# Fitting a minibinder to a fungal peptidylprolyl isomerase

The binder covers a patch of strands and loops on a peptidylprolyl isomerase from Basidiomycota, where aromatic and aliphatic side chains lie among charged ones. Nothing here has been made or assayed; structures and binding effects alike are computed.

Target: MAKPGNRVSMRYVGKLQNGSVFDSNTKGRPFSFRLGKGEVIKGWDEGVKGMQVGSERRLTCPPHLAYGKTKLPGIPANSTLIFDVKLLEIK

Starting binder: SEYEKQFKEVQDRLIKELKELREVVKEKKHKAVLTELIANAKKAKTAEDFEKIVEKLEEILEKAPPEEKPAVSDYVVKGVNNAEEAEEIEENQ

Here is the predicted structure of the unmutated complex.
């Protein structure tokens, strides 16, 4: 299962609460990062811990676990983000 | 060729992501660096060219205000993923 320090490969769909998709990785090269190192938003570092390979989770990330007051393309400031994630691999 | 098509796809994705990051950062000097990185990405020929862009993104992350760091870090990680993909494309040629 996924632990801090592991390099993990993921699929995901990120949505606003209104259902608008702002980012996804559903085919092609999976998204890879080192878990628990602050490379991704806090909601992901906490929410991916303990996932088993092949499992799926829905992560609800309030602003303080996401981008806070920072506005991104397709993401208003102070947004709660909903991610459907799938763990493909622990390297 | 299939190689050129795959490389172009990664290149276009990097350019798009650099433009997005330029909208995120507030400091004019960081926007200027990103404008230069976009030009470099358009001219990129190798995975090493992508790696050099990532090195500059890491410098921006280090200097970014704390509130911007989560967003900037996301784009750095995407940049790393792009550079790794470009390297894989070269290795499979």
């Amino acid at each position: 299962m996924a632990k801090p320090g592991n390099r993990v490969s993921m699929r995901y769909v990120g949505k606003l609460q209104n259902g608008s998709v702002f980012d996804s990785n559903t085919k092609g090269r999976p998204f890879s990062f080192r878990l628990g190192k602050g490379e991704v938003i806090k909601g992901w570092d906490e929410g991916v811990k303990g996932m088993q390979v092949g499992s799926e989770r829905r992560l609800t990330c309030p602003p303080h676990l996401a981008y806070g007051k920072t506005k991104l393309p397709g993401i208003p400031a102070n947004s709660t983000l909903i991610f459907d994630v799938k763990l493909l691999e622990i390297k | 060729s299939e190689y050129e098509k795959q490389f172009k796809e990664v290149q276009d994705r990097l350019i798009k992501e650099l433009k997005e990051l330029r909208e995120v950062v507030k400091e004019k000097k960081h926007k200027a660096v990103l404008t230069e990185l976009i030009a470099n990405a358009k001219k990129a020929k190798t995975a090493e060219d992508f790696e050099k862009i990532v090195e500059k993104l890491e410098e921006i992350l280090e200097k970014a205000p704390p509130e911007e760091k989560p967003a900037v870090s996301d784009y750095v990680v995407k940049g790393v993923n792009n550079a790794e993909e470009a390297e894989e494309i070269e290795e499979n040629q």

Helix 4 of this 93-residue binder supplies most contacts, helped by helix 1. Each candidate is compared with the working design, the best so far.

## N81Y

Binder N81 rests against target S32 and hydrogen-bonds to its backbone. What happens to binding with N81Y?

Prediction: It probably deteriorates sharply. No reliable pose emerges; tyrosine may be too bulky so near the strand.

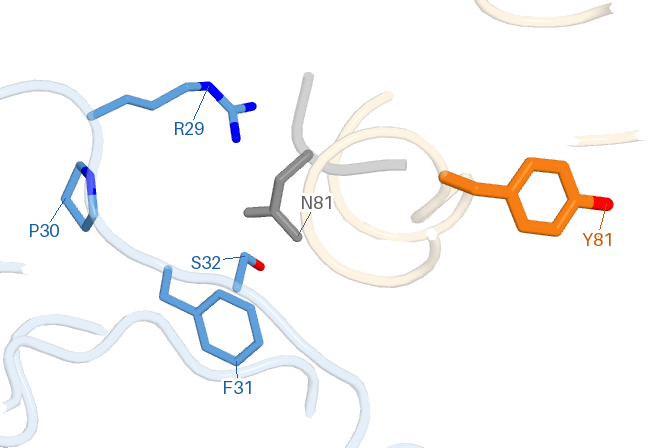
N81Y overlaid on the earlier pose near target R29 to S32, with the old side chain gray, the new orange and the target blue. Throughout, dashed lines are the polar contacts of just the one model drawn; only those that persist from model to model count as bonds in the text.

## I89L

Binder I89, in helix 4, has no lasting target contact. How does I89L compare?

Prediction: It probably outperforms the working design and is carried forward. Leucine has no steady contact either, so contacts cannot explain the gain; its greater helix propensity may help.

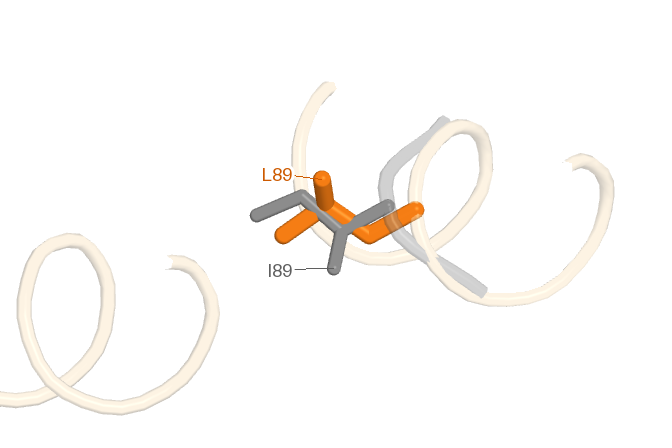
I89L, with no target residue close enough to draw.

## S73A

Binder S73 hydrogen-bonds to the backbone of target E39. Is S73A stronger or weaker?

Prediction: Neither; it seems equivalent, and serine stays. Alanine nestles against E39, suggesting that a small nonpolar contact can substitute for the bond.

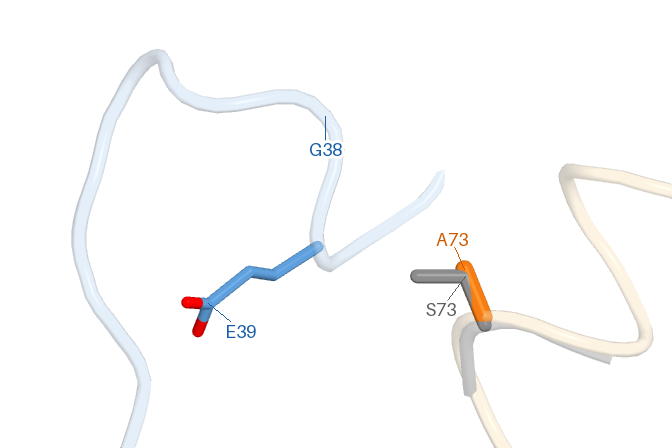
S73A beside target G38 and E39.

## E23D

Binder E23, in helix 1, only grazes target P73. Keep E23D, cut it, or call it indifferent?

Prediction: Cut; modelled binding worsens greatly, with no dependable placement. So faint a contact explains little, though aspartate suits helices less well.

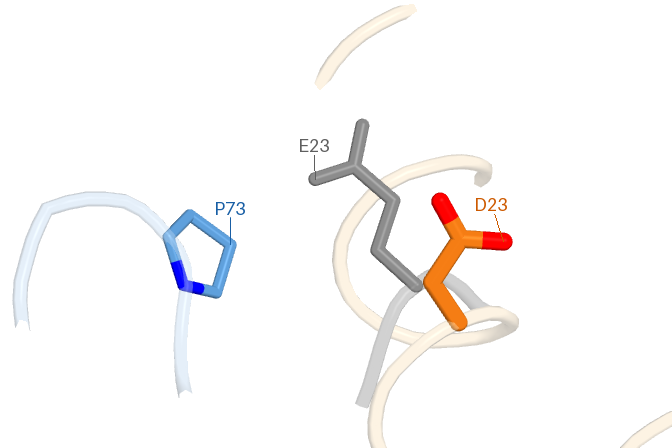
E23D near target P73.

## K78Y

Binder K78 forms a salt bridge with target D23. Is a colleague right that K78Y binds more poorly?

Prediction: Yes, probably far more poorly. The docking becomes uncertain, plausibly because tyrosine offers the aspartate no positive charge.

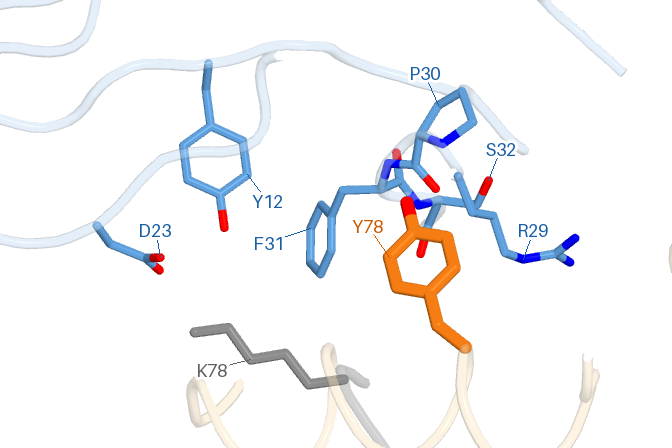
K78Y overlaid on the earlier pose near target Y12, D23 and F31.

## E88K

Binder E88 makes a salt bridge with target R29. Does E88K reduce affinity?

Prediction: Yes, a steep drop is expected, and no convincing complex forms. Reversing the charge likely turns attraction into repulsion.

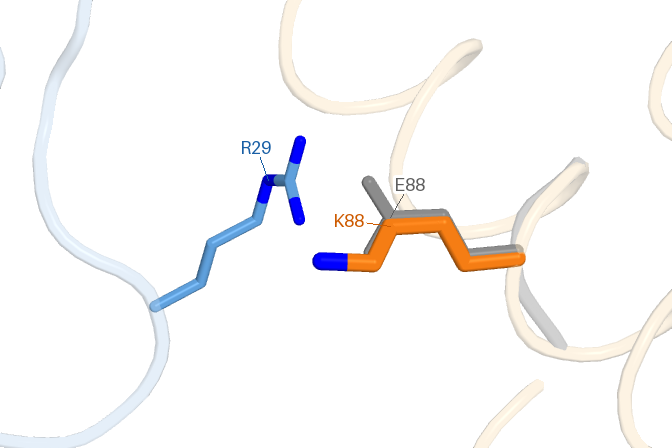
E88K overlaid on the earlier pose beside target R29.

## E84D

Binder E84 forms salt bridges with both target R7 and R29. What does E84D do to binding?

Prediction: It probably deteriorates severely, leaving the pose unresolved. The charge survives, but one carbon less may put the arginines out of reach.

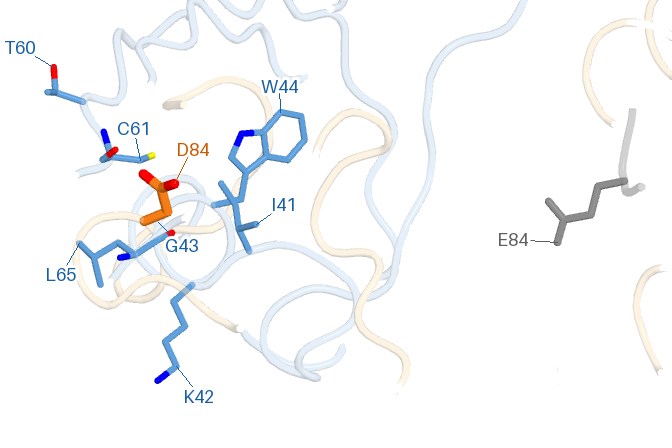
E84D overlaid on the earlier pose, with target residues including I41, K42 and W44.

## P70I

Binder P70, early in helix 4, brushes target I41, A66 and Y67. How does P70I measure up?

Prediction: It probably falls far short of the working design. No trustworthy pose appears; proline may shape the start of the helix, or isoleucine may crowd the site.

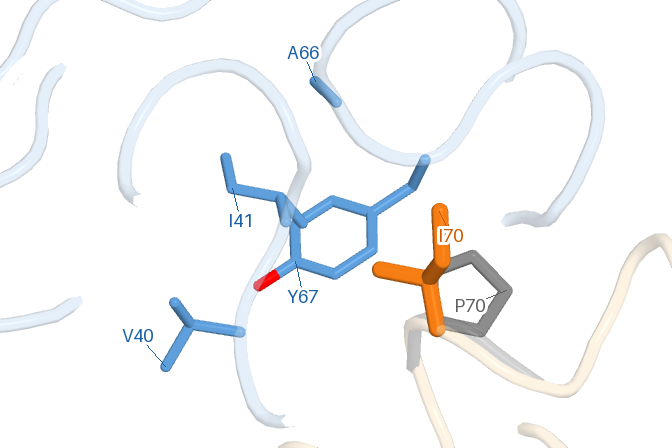
P70I overlaid on the earlier pose among target V40, I41, A66 and Y67.

## D74N

Binder D74 lies against target Y67 and hydrogen-bonds to it. Would D74N be stronger or weaker?

Prediction: Stronger, it seems, and it joins I89L in the working design. Asparagine keeps the contact without the hydrogen bond, and binder P70 now settles against target Y67 too. A neutral amide is probably easier to bury near target I41 and the acidic E39.

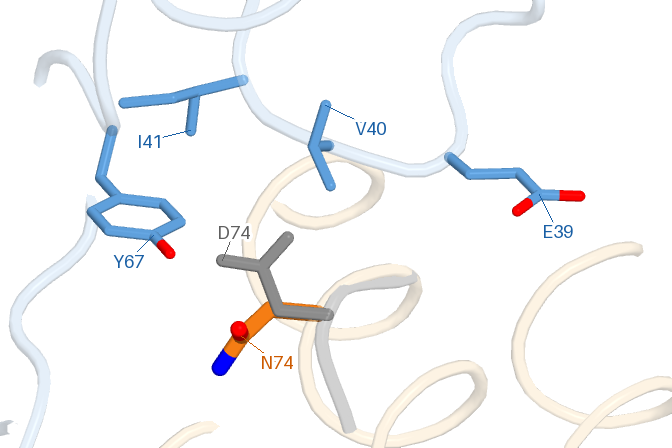
D74N beside target E39, V40, I41 and Y67.

## E20M

Binder E20, in helix 1, leans on target P73. What is the call on E20M: keep, cut or indifferent?

Prediction: Cut; computed binding is much worse, with no assured pose. Methionine has the length, but this position may need a polar tip.

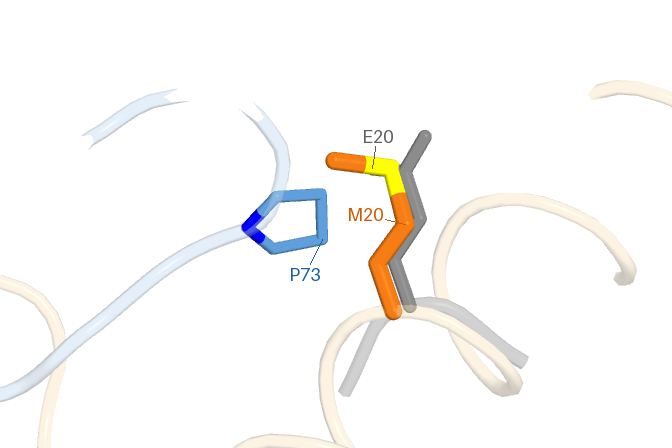
E20M overlaid on the earlier pose beside target P73.

## N81S

Binder N81 still hydrogen-bonds to the backbone of target S32. Is it true that N81S binds more poorly?

Prediction: Yes, probably by a wide margin. Serine bonds to target R29 instead, and the binder moves. Binder S73 loses a bond to the backbone of target G38, binder N74 leaves target Y67, and binder E84 releases target R7. With both tyrosine and serine faring badly, asparagine's particular reach seems important.

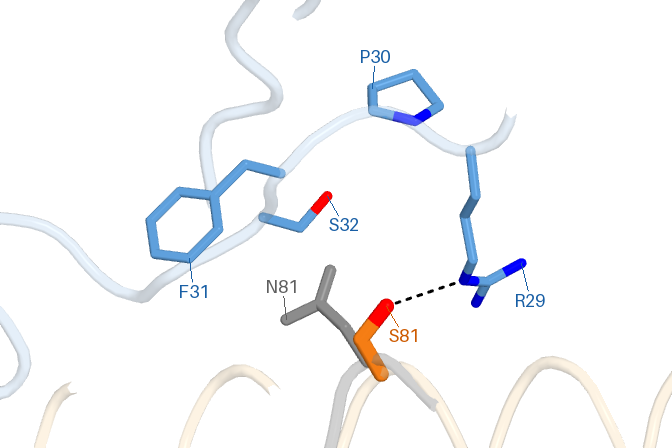
N81S near target R29, P30, F31 and S32.

## K78P

Binder K78 pairs with target D23. Does K78P lower affinity?

Prediction: Yes, a heavy loss is expected, with no settled placement. Like tyrosine, proline removes the charge, and it may also kink helix 4.

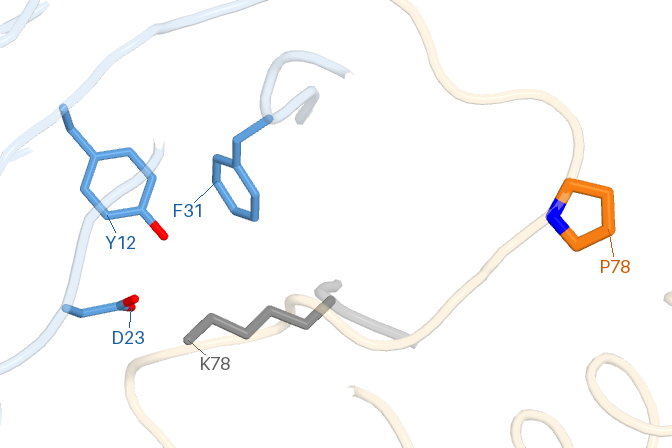
K78P overlaid on the earlier pose near target Y12, D23 and F31.

## D49E

Binder D49, in helix 3, makes no steady target contact. How does binding respond to D49E?

Prediction: It probably stays level, so aspartate remains. Glutamate also sits clear of the interface, where extra length presumably matters little.

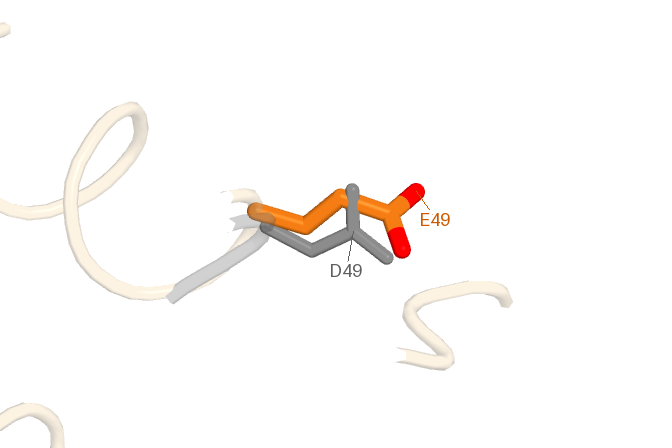
D49E, with no target residue within drawing range.

## E67Y

Binder E67 shares a backbone hydrogen bond with target T70. How does E67Y fare against the working design?

Prediction: It probably does far worse, and its pose is doubtful. A backbone bond alone does not explain this sensitivity to the side chain.

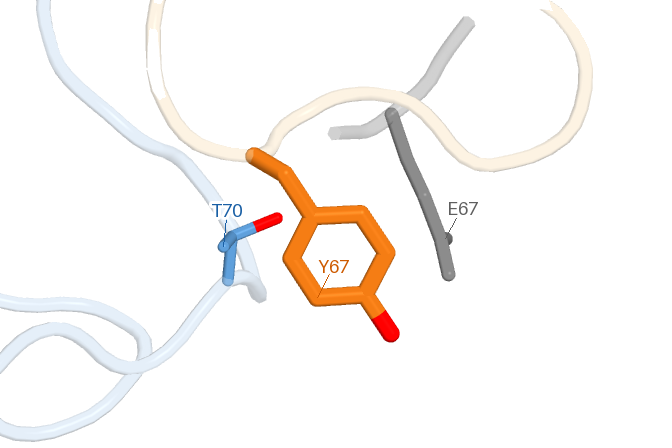
E67Y overlaid on the earlier pose beside target T70.

## E88Q

Binder E88 pairs with target R29. Is E88Q a stronger or weaker candidate?

Prediction: Much weaker, it seems. Glutamine scarcely meets R29 and the binder repositions: its E84 loses the bridge to that arginine, while its P70 and N74 leave target Y67. Taken with E88K, this suggests the negative charge itself matters.

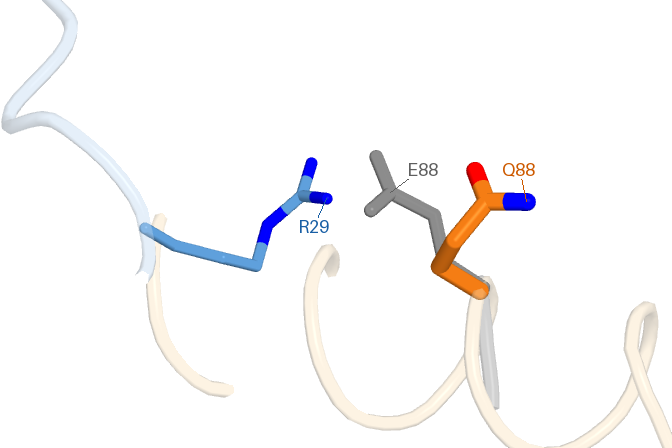
E88Q beside target R29.

## E20Q

Binder E20 rests against target P73. Should E20Q be kept, cut or met with indifference?

Prediction: Indifference; modelled binding is flat, and glutamate stays. Glutamine preserves the contact, and binder N81 gains a hydrogen bond to target R29. Given the methionine result, polarity appears to count here more than charge.

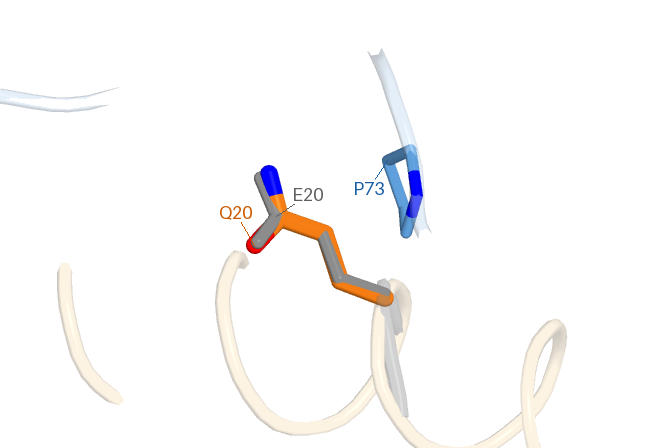
E20Q beside target P73.

## N74V

Binder N74 sits against target Y67. Would a colleague be right to expect poorer binding from N74V?

Prediction: Yes, probably much poorer, with no credible docking. Neutrality alone seems insufficient: valine branches near the backbone and lacks the polar end of aspartate and asparagine.

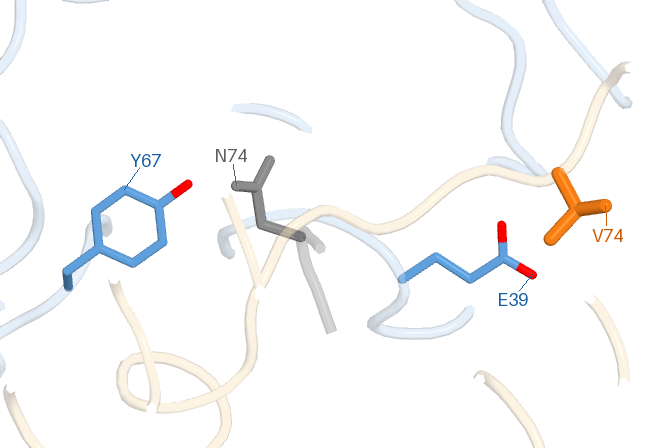
N74V overlaid on the earlier pose near target E39 and Y67.

## E67I

Binder E67 meets target T70 through a backbone hydrogen bond. Does E67I reduce affinity?

Prediction: Yes, a large reduction is expected, and the pose is unreliable. The contacts again give no clear reason, though isoleucine and tyrosine both trade a flexible acid for hydrophobic bulk.

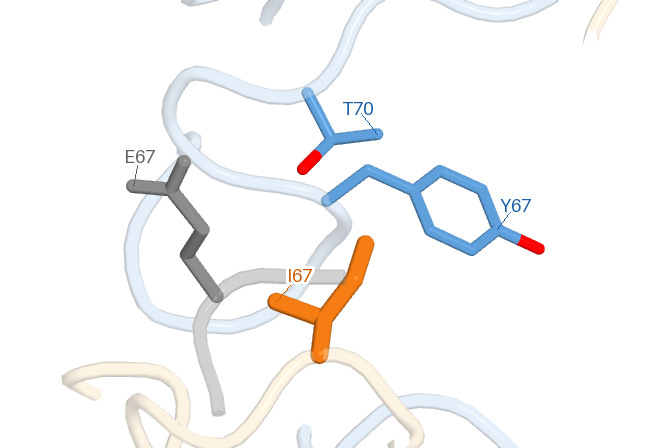
E67I overlaid on the earlier pose near target Y67 and T70.

## E68Q

Binder E68 lightly touches target T70. What happens to binding with E68Q?

Prediction: It probably holds steady, and the replacement is not adopted. Glutamine's touch is equally light, suggesting the charge is dispensable. Binder N81 gains contacts with target R29 and F31, while binder S73 loses its bond to the backbone of target G38.

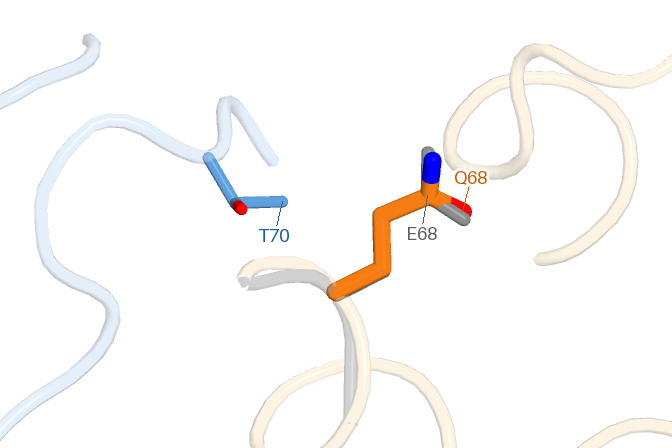
E68Q near target T70.

## What this target wants

The best design carries I89L and D74N. It is predicted to bind far better than the start, with a confidently modelled interface.

Final binder: SEYEKQFKEVQDRLIKELKELREVVKEKKHKAVLTELIANAKKAKTAEDFEKIVEKLEEILEKAPPEEKPAVSNYVVKGVNNAEEAEELEENQ

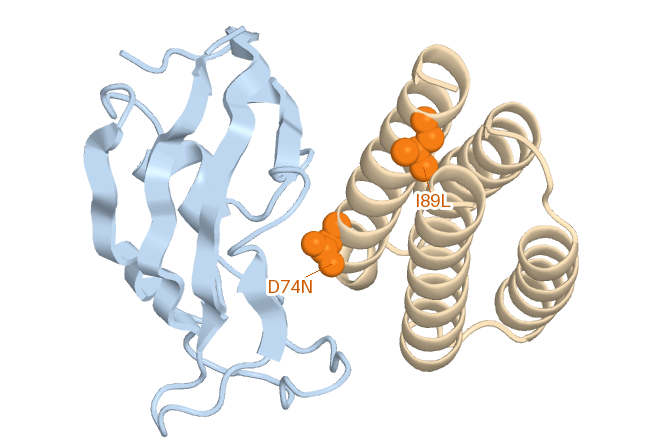
The final complex, target pale blue and binder pale orange, with side chains that differ from the start as orange spheres.

The predictions favor matched charges along helix 4: glutamates at binder 84 and 88 facing target R29, with 84 also reaching R7, and lysine at binder 78 facing target D23. They favor asparagine at binder 81 for the target's S32 backbone, and proline at binder 70 and asparagine at 74 against target Y67.

Binder A71 and V24 cover target L72, binder V77 meets target F31 and E39, and binder E85 lies against target R29, though none of these was varied. Elsewhere on the binder, the predictions favor a small residue at 73, glutamate or glutamine at 20, glutamate at 23 and 67, and leucine at 89.

They disfavor removing or reversing the paired charges, shortening binder 23, 81 or 84, and introducing large or branched hydrophobic side chains at binder 20, 67, 70, 74 or 81.